# Recognizing a strand edge on a mycobacterial DUF3060 protein

An exposed β-strand poses two chemical problems for a binder. Its backbone amides and carbonyls need hydrogen-bond partners in the right register, while its side chains form an uneven surface of polar and nonpolar groups that must also be matched. Here the target is a DUF3060 domain-containing protein from Mycobacterium, possibly a single domain of it, and the binder is a 94-residue miniprotein. All structures and changes in binding described here come from computation, and none has been measured.

Target sequence: MKLDGDNNTYTITGHCRRLEVFGSANRVTVDSADTISVFGDDNALIYHSGSPTINKTGNNNAVSQRSNAR

Starting binder sequence: DSPLRIIVRFEATITADGKEMRLRATATRKTEESAERFLESMAENIVEQARDRAERTGKPATVEIKEVITTLEFDPDGVPVTVDEDINFSFEVQ

The site comprises target strand residues M1 to G5 and N8 to I12, continuing through T13 into the loop G14 to R17. In the starting design, R22, R24 and T26 of the binder's second strand form backbone hydrogen bonds with target T13, T11 and T9, respectively. Binder M21, L23 and A25 rest against the target's side chains, and the binder's first helix lies alongside. Each trial mutates the baseline, the best design up to that point.

## Trial 1: F38->R

Binder F38, in the helix, lies against target N8. Replacing it with arginine is predicted to weaken binding greatly, and the complex can no longer be modelled with confidence. A flexible, charged chain is probably a poor substitute for a flat ring that can both cover N8 and support the binder's own fold. The baseline keeps F38.

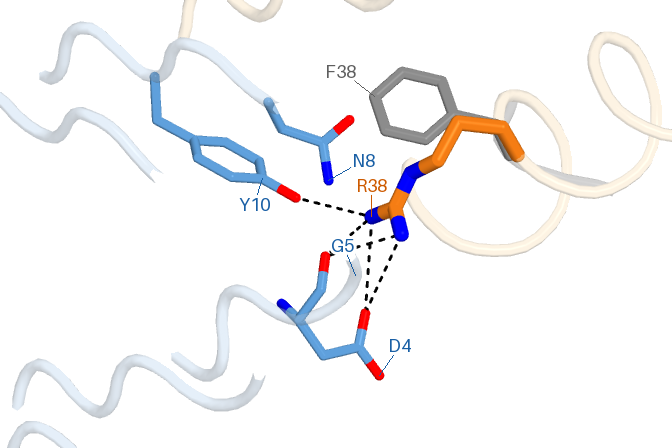
F38->R is shown near target D4, G5, N8 and Y10, with the old side chain in gray, the new one in orange and target residues in blue. Each close-up shows one of several predicted models, with close polar atoms joined by dashes; the text goes by what most predictions agree on, which may be fewer bonds.

## Trial 2: R53->I

The helix residue R53 donates a hydrogen bond to the backbone of target H15. Isoleucine here is predicted to weaken binding. It makes no lasting contact with the target, and the likely cost is the lost hydrogen bond, since a short hydrocarbon has neither arginine's reach nor its donors. R53 stays.

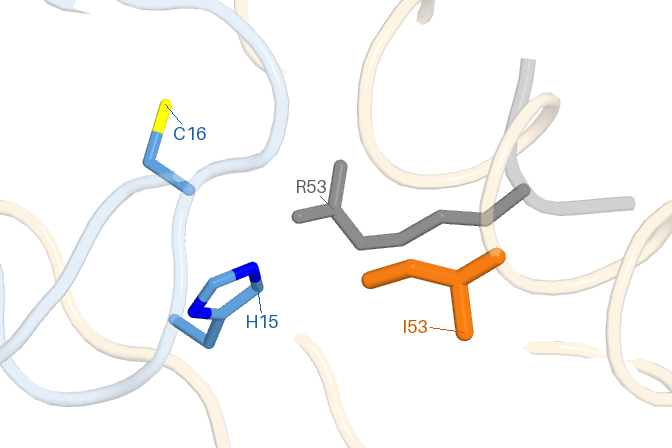
R53->I is shown with target H15 and C16.

## Trial 3: N45->V

Binder N45, midway along the helix, hydrogen-bonds to the backbone of target K2. The change to valine is predicted to strengthen binding greatly, and it enters the baseline.

V45 only brushes target M1, K2 and L3, and binder L23 loosens its contact with target I12, so the contacts alone do not explain the gain. One possibility is that a small nonpolar group suits the neighborhood of M1 and L3 better than an amide, whose hydrogen bond may not repay the cost of shedding water.

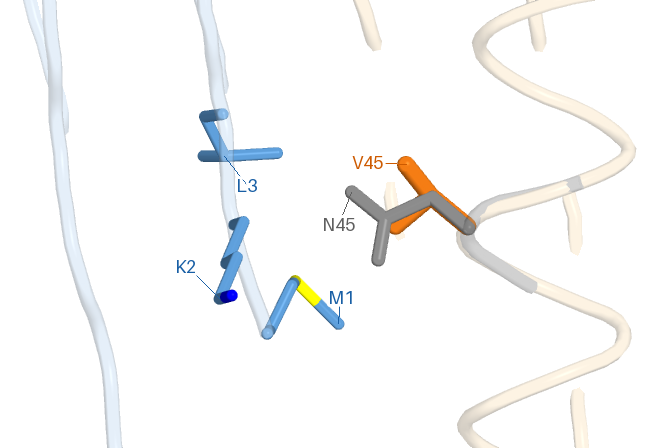
N45->V is shown beside target M1, K2 and L3.

## Trial 4: E20->L, R24->F and A25->L

These mutations all fall in the binder's pairing strand. E20 grazes target T13 and G14, R24 meets target T11 through both backbone and side chain, and A25 touches target Y10. Together they are predicted to weaken binding, and none is kept.

L20 and F24 reproduce the old contacts, while L25 reaches target N8 as well as Y10. Binder L23 shifts away from target Y10 toward M1 and I12. The added bulk may disturb the fit of the strand, though no single mutation can be blamed.

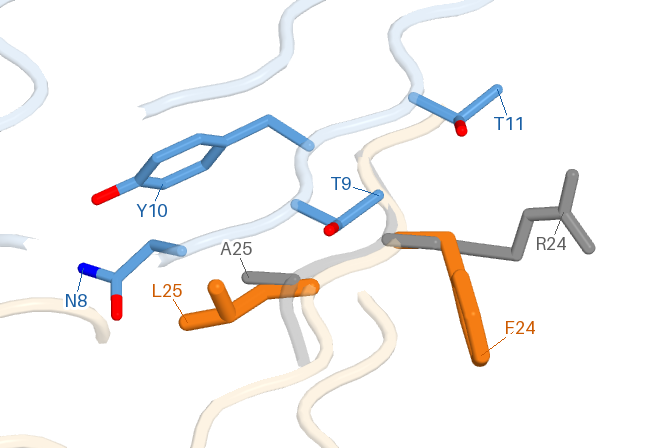
R24->F and A25->L are shown along target N8, T9, Y10 and T11.

## Trial 5: D1->S, M42->Y and V83->R

Binder M42 extends from the helix onto target Y10, whereas D1 at the binder's N-terminus and V83 in its fourth strand have no persistent target contact. The combination is predicted to strengthen binding, and all three mutations join the baseline.

Y42 lies against target L3 and Y10 and hydrogen-bonds to both Y10 and the backbone of target D4, while binder L23 eases off Y10. Tyrosine offers a ring for the nonpolar surface and a hydroxyl for the polar groups at its rim. Since S1 and R83 make no steady contact, Y42 is the likeliest source of the gain, but it is not tested alone.

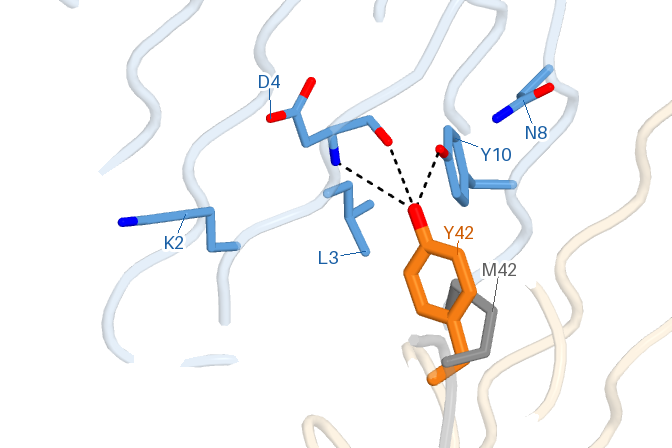
M42->Y is shown among target K2, L3, D4, N8 and Y10.

## Trial 6: L23->F, V45->D and Q49->E

In this baseline, binder L23 lightly touches target M1, L3, Y10, T11 and I12, and the helix residues V45 and Q49 both rest on target M1. A large loss of binding is predicted for the triple mutant, so the baseline stands.

F23 presses against target M1, L3, Y10 and I12, but D45 and E49 only skim M1, and binder M21 loses its hold on it. The ring may wedge its neighbors away, or a carboxylate at position 45 may be costly beside nonpolar side chains. This trial cannot separate the two.

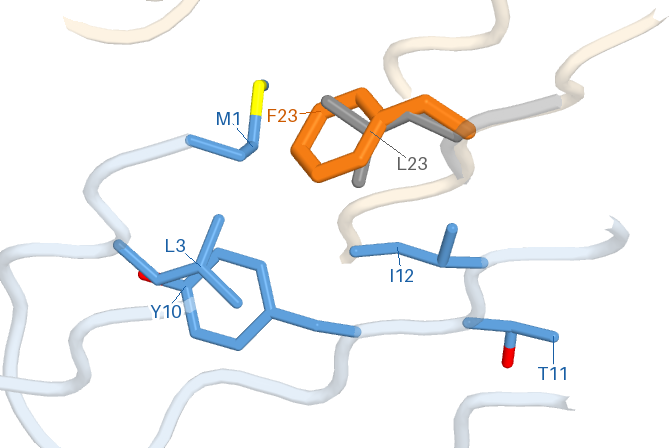
L23->F is shown with target M1, L3, Y10, T11 and I12.

## Trial 7: A27->M

Binder A27, just past the paired stretch of strand, makes glancing contact with target N8. Methionine is predicted to weaken binding and is not retained. It does make fuller contact with N8, but covering a polar amide with a nonpolar chain probably earns little and may crowd this end of the interface.

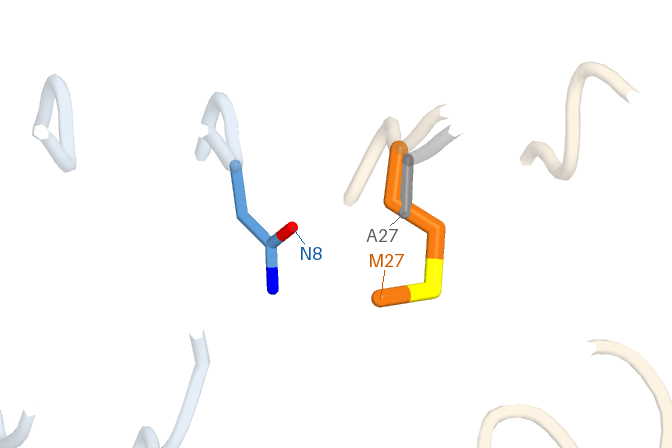
A27->M is shown next to target N8.

## Trial 8: M21->V

From the pairing strand, binder M21 contacts both target M1 and I12. With valine in its place, binding is predicted to weaken sharply, and no reliable bound arrangement emerges. Valine favors strands, but it is probably too short to span these two hydrophobic side chains. M21 remains.

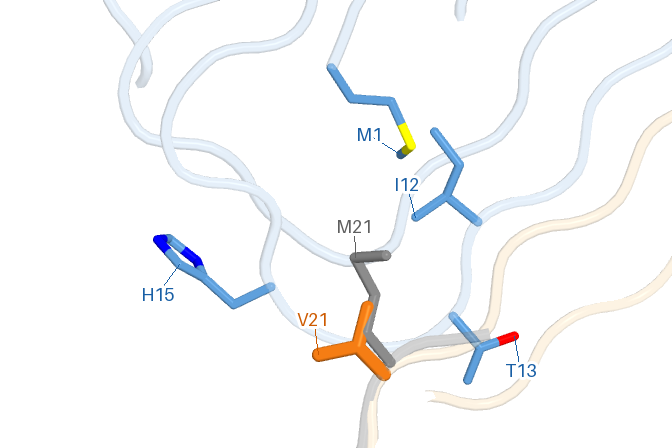
M21->V, laid onto the earlier design's pose, is shown with target M1, I12, T13 and H15.

## Trial 9: Q49->E

Binder Q49 rests against target M1. Glutamate, now introduced by itself, is predicted to strengthen binding and becomes part of the baseline.

E49 keeps the M1 contact, and binder L23 settles back onto target Y10. Glutamate has nearly the shape of glutamine, so charge may be the difference, perhaps through attraction to the nearby target K2 or to arginines on the binder's own helix. No new salt bridge to the target appears, however. The result also suggests that the loss in trial 6 involves L23->F or V45->D.

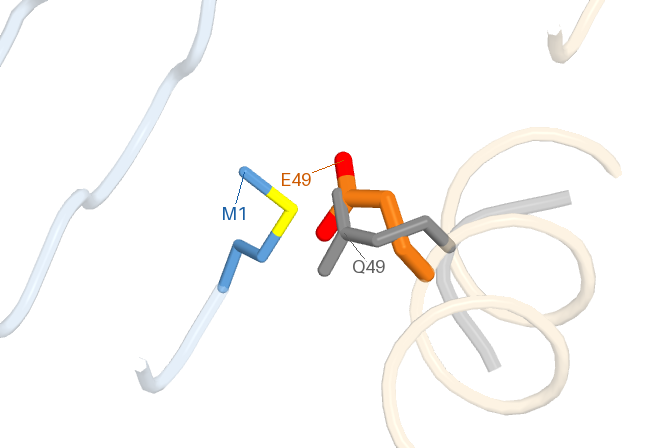
Q49->E is shown beside target M1.

## Trial 10: E49->I

The same binder position, with E49 against target M1, now receives isoleucine. This mutation is predicted to weaken binding greatly, and E49 is kept.

I49 still contacts M1, and binder R22 gains contact with target T13. However, binder V45 slips off M1, and L23 loses target L3 and Y10. A side chain branched close to the backbone may shift the helix in a way that slender glutamine and glutamate do not. Lying next to a methionine does not by itself make a position suited to a hydrophobic residue.

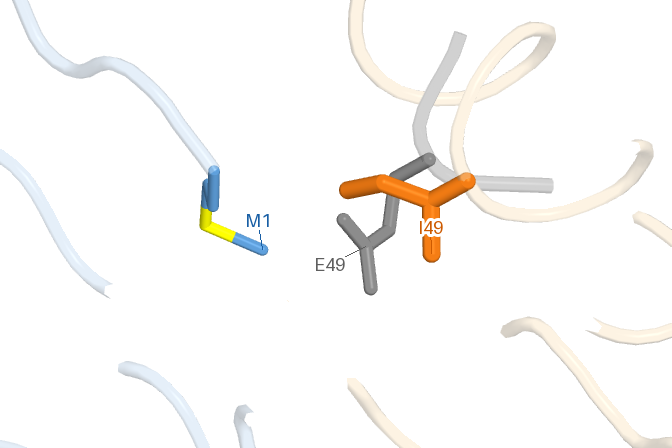
E49->I is shown beside target M1.

## Trial 11: R24->K

Binder R24 pairs with target T11 through the backbone. Lysine is predicted to leave binding essentially unchanged, so the baseline retains arginine. The backbone pairing survives, although binder L23 loosens from target Y10. The tolerance is reasonable for a swap that preserves charge at a position working mainly through its main chain.

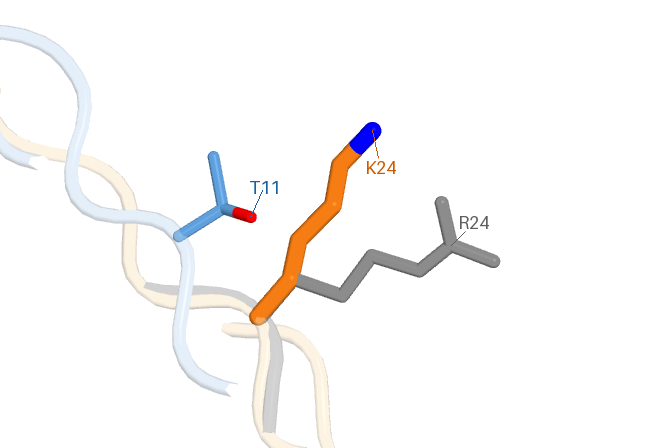
R24->K is shown opposite target T11.

## Trial 12: M21->F, V45->A and V93->P

Binder M21 bridges target M1 and I12, V45 contacts target M1, and V93 in the fourth strand has no steady target partner. These mutations together are predicted to weaken binding severely and are discarded.

F21 keeps both contacts and adds target C16, and binder R22 gains target T13. A45 hardly reaches M1, however, and binder L23 loses target L3 and Y10. The bulkier ring, a gap left by alanine or a strand disrupted by proline could each contribute.

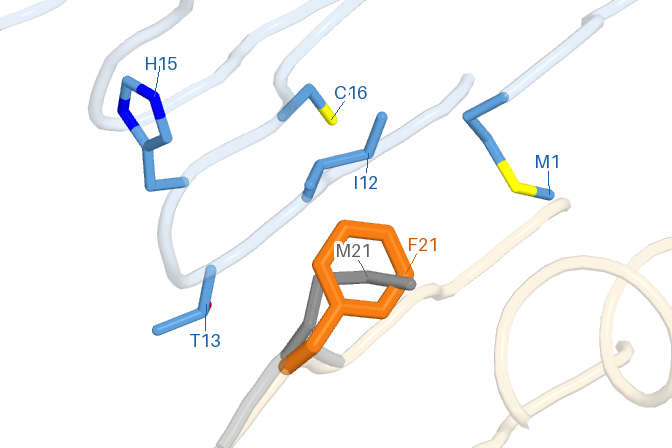
M21->F is shown among target M1, I12, T13, H15 and C16.

## Trial 13: A27->V, I46->M and E49->L

Binder A27 grazes target N8, while in the helix I46 grazes target M1 and E49 lies more firmly against it. The set is predicted to weaken binding greatly and is not adopted. The modelled complex is too uncertain for its contacts to be read. Earlier losses from enlarging position 27 and making position 49 nonpolar point to those mutations, but I46->M may also matter.

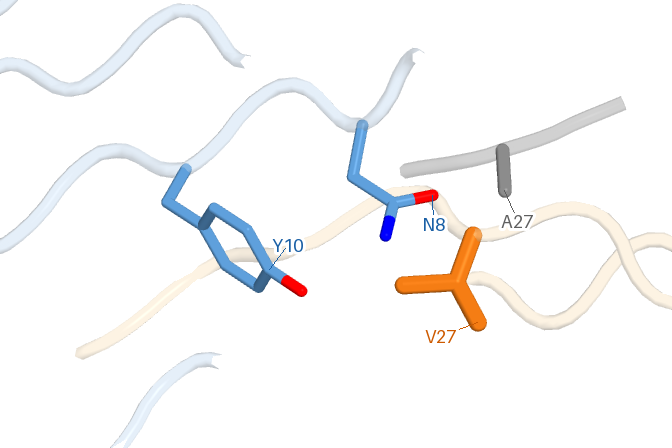
A27->V is shown near target N8 and Y10.

## Trial 14: E55->R

The helix residue E55 has no regular contact with the target. Reversing its charge is predicted to make little difference to binding, and the baseline is unchanged. R55 likewise finds no partner, which probably explains the tolerance. Binder L23 again loosens from target Y10, so that contact can evidently vary at little predicted cost.

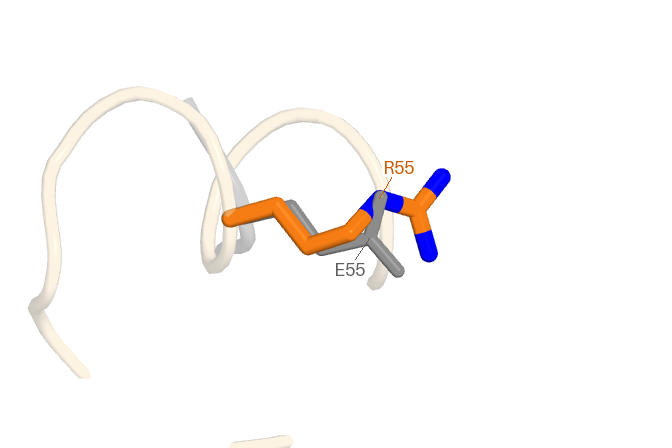
E55->R is shown, with no target residue close enough to be drawn.

## Trial 15: A16->V, L39->F and Y42->Q

Binder A16, in the first strand, and L39, in the helix, make no sustained target contact. Y42 covers target L3 and Y10 and hydrogen-bonds to Y10 and the D4 backbone. The three mutations are predicted to weaken binding, and the baseline holds.

Q42 merely brushes Y10 and forms neither hydrogen bond, and binder L23 loses target L3. V16 and F39 remain out of contact. The result supports a role for the tyrosine, although the other two mutations could affect the binder's fold.

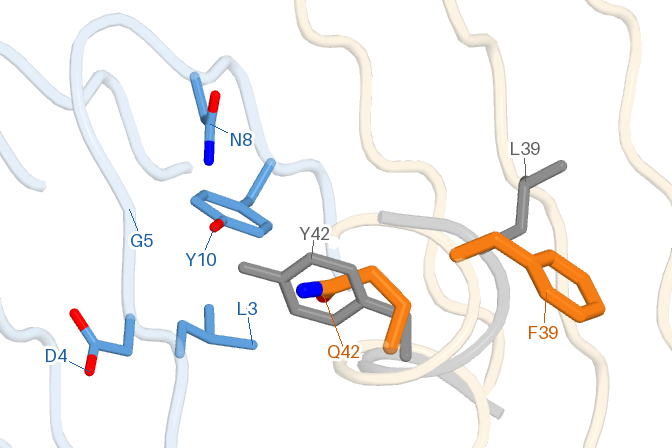
Y42->Q and L39->F are shown with target L3, D4, G5, N8 and Y10.

## Trial 16: D77->N

D77 sits in a binder loop without a steady target contact. No appreciable change in binding is predicted for asparagine, which is not carried forward. N77 also stays clear of the target, so this charge appears to matter little to recognition.

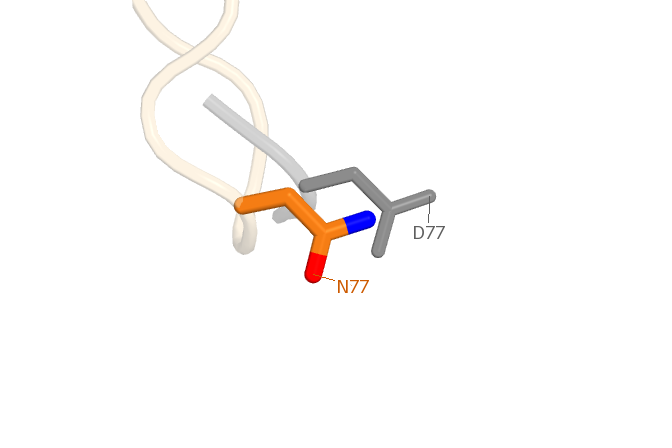
D77->N is shown, with no target residue within drawing range.

## Trial 17: R51->L

Binder R51 belongs to the helix but does not engage the target. Predicted binding stays about the same with leucine, and R51 is retained. L51 makes no lasting contact either, while binder R22 gains target T13 and L23 releases target Y10. Both side chains suit a helix, which may be all this position requires.

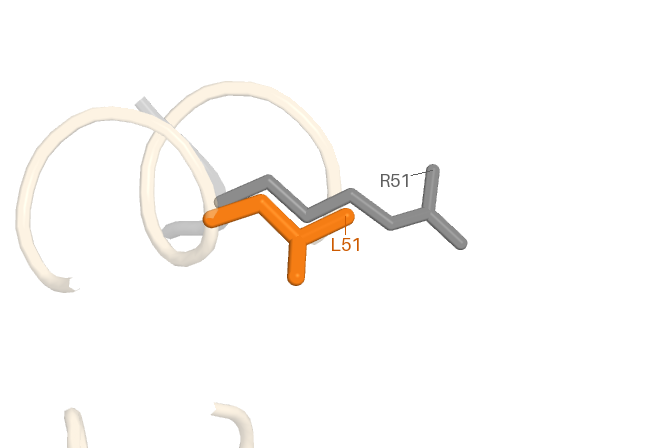
R51->L is shown, with no target residue near enough to appear.

## Trial 18: A27->L

Binder A27, in light contact with target N8, is changed to leucine. The mutation is predicted to weaken binding and is dropped. L27 sits more fully against N8, and binder D52 gains a salt bridge to target R17, yet neither brings a net benefit. As with methionine, a larger nonpolar group seems ill suited to this polar spot.

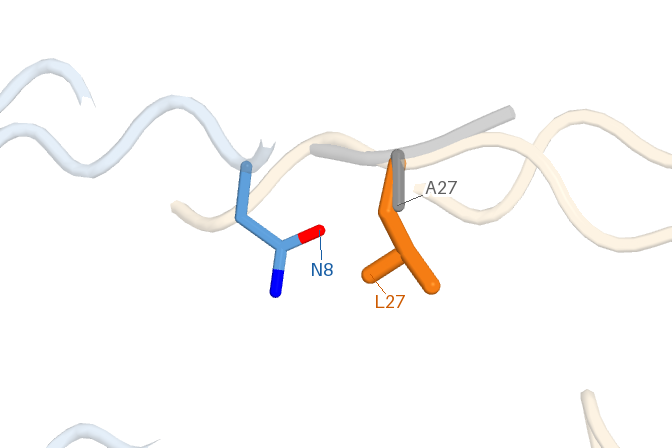
A27->L is shown next to target N8.

## The final design

The best design is the one from trial 9, carrying D1->S, M42->Y, N45->V, Q49->E and V83->R. It is predicted to bind much more strongly than the starting design, and its interface is modelled with confidence.

Final binder sequence: SSPLRIIVRFEATITADGKEMRLRATATRKTEESAERFLESYAEVIVEEARDRAERTGKPATVEIKEVITTLEFDPDGVPVTRDEDINFSFEVQ

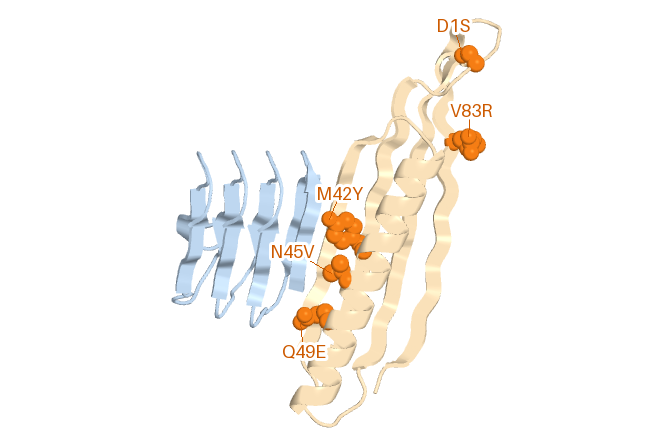
The whole final complex is shown with the target in pale blue, the binder in pale orange and the side chains that differ from the start as orange spheres.

## What this target wants from a binder

The predictions favor a strand whose backbone pairs with target T9, T11 and T13 through binder positions 26, 24 and 22. Beside it, target M1, L3, Y10 and I12 form a hydrophobic patch, best matched here by a long, flexible methionine at binder position 21, with leucine at 23 and alanine at 25.

On the helix, the predictions favor a small nonpolar valine at 45 and glutamate at 49, both against target M1, and an arginine at 53 that reaches the target H15 backbone. Tyrosine at 42 appears to supply both a ring and hydrogen bonds, although that evidence comes from combined mutations. Binder positions 51, 55 and 77 tolerate the changes tried.

The mutations to avoid, by the same predictions, are shortening M21 to valine, replacing F38 with arginine, putting isoleucine at 49 or 53, and enlarging A27 with a nonpolar chain against target N8. Added contact is a poor guide on this surface, where several bulkier variants touch more of the target yet are predicted to bind less well.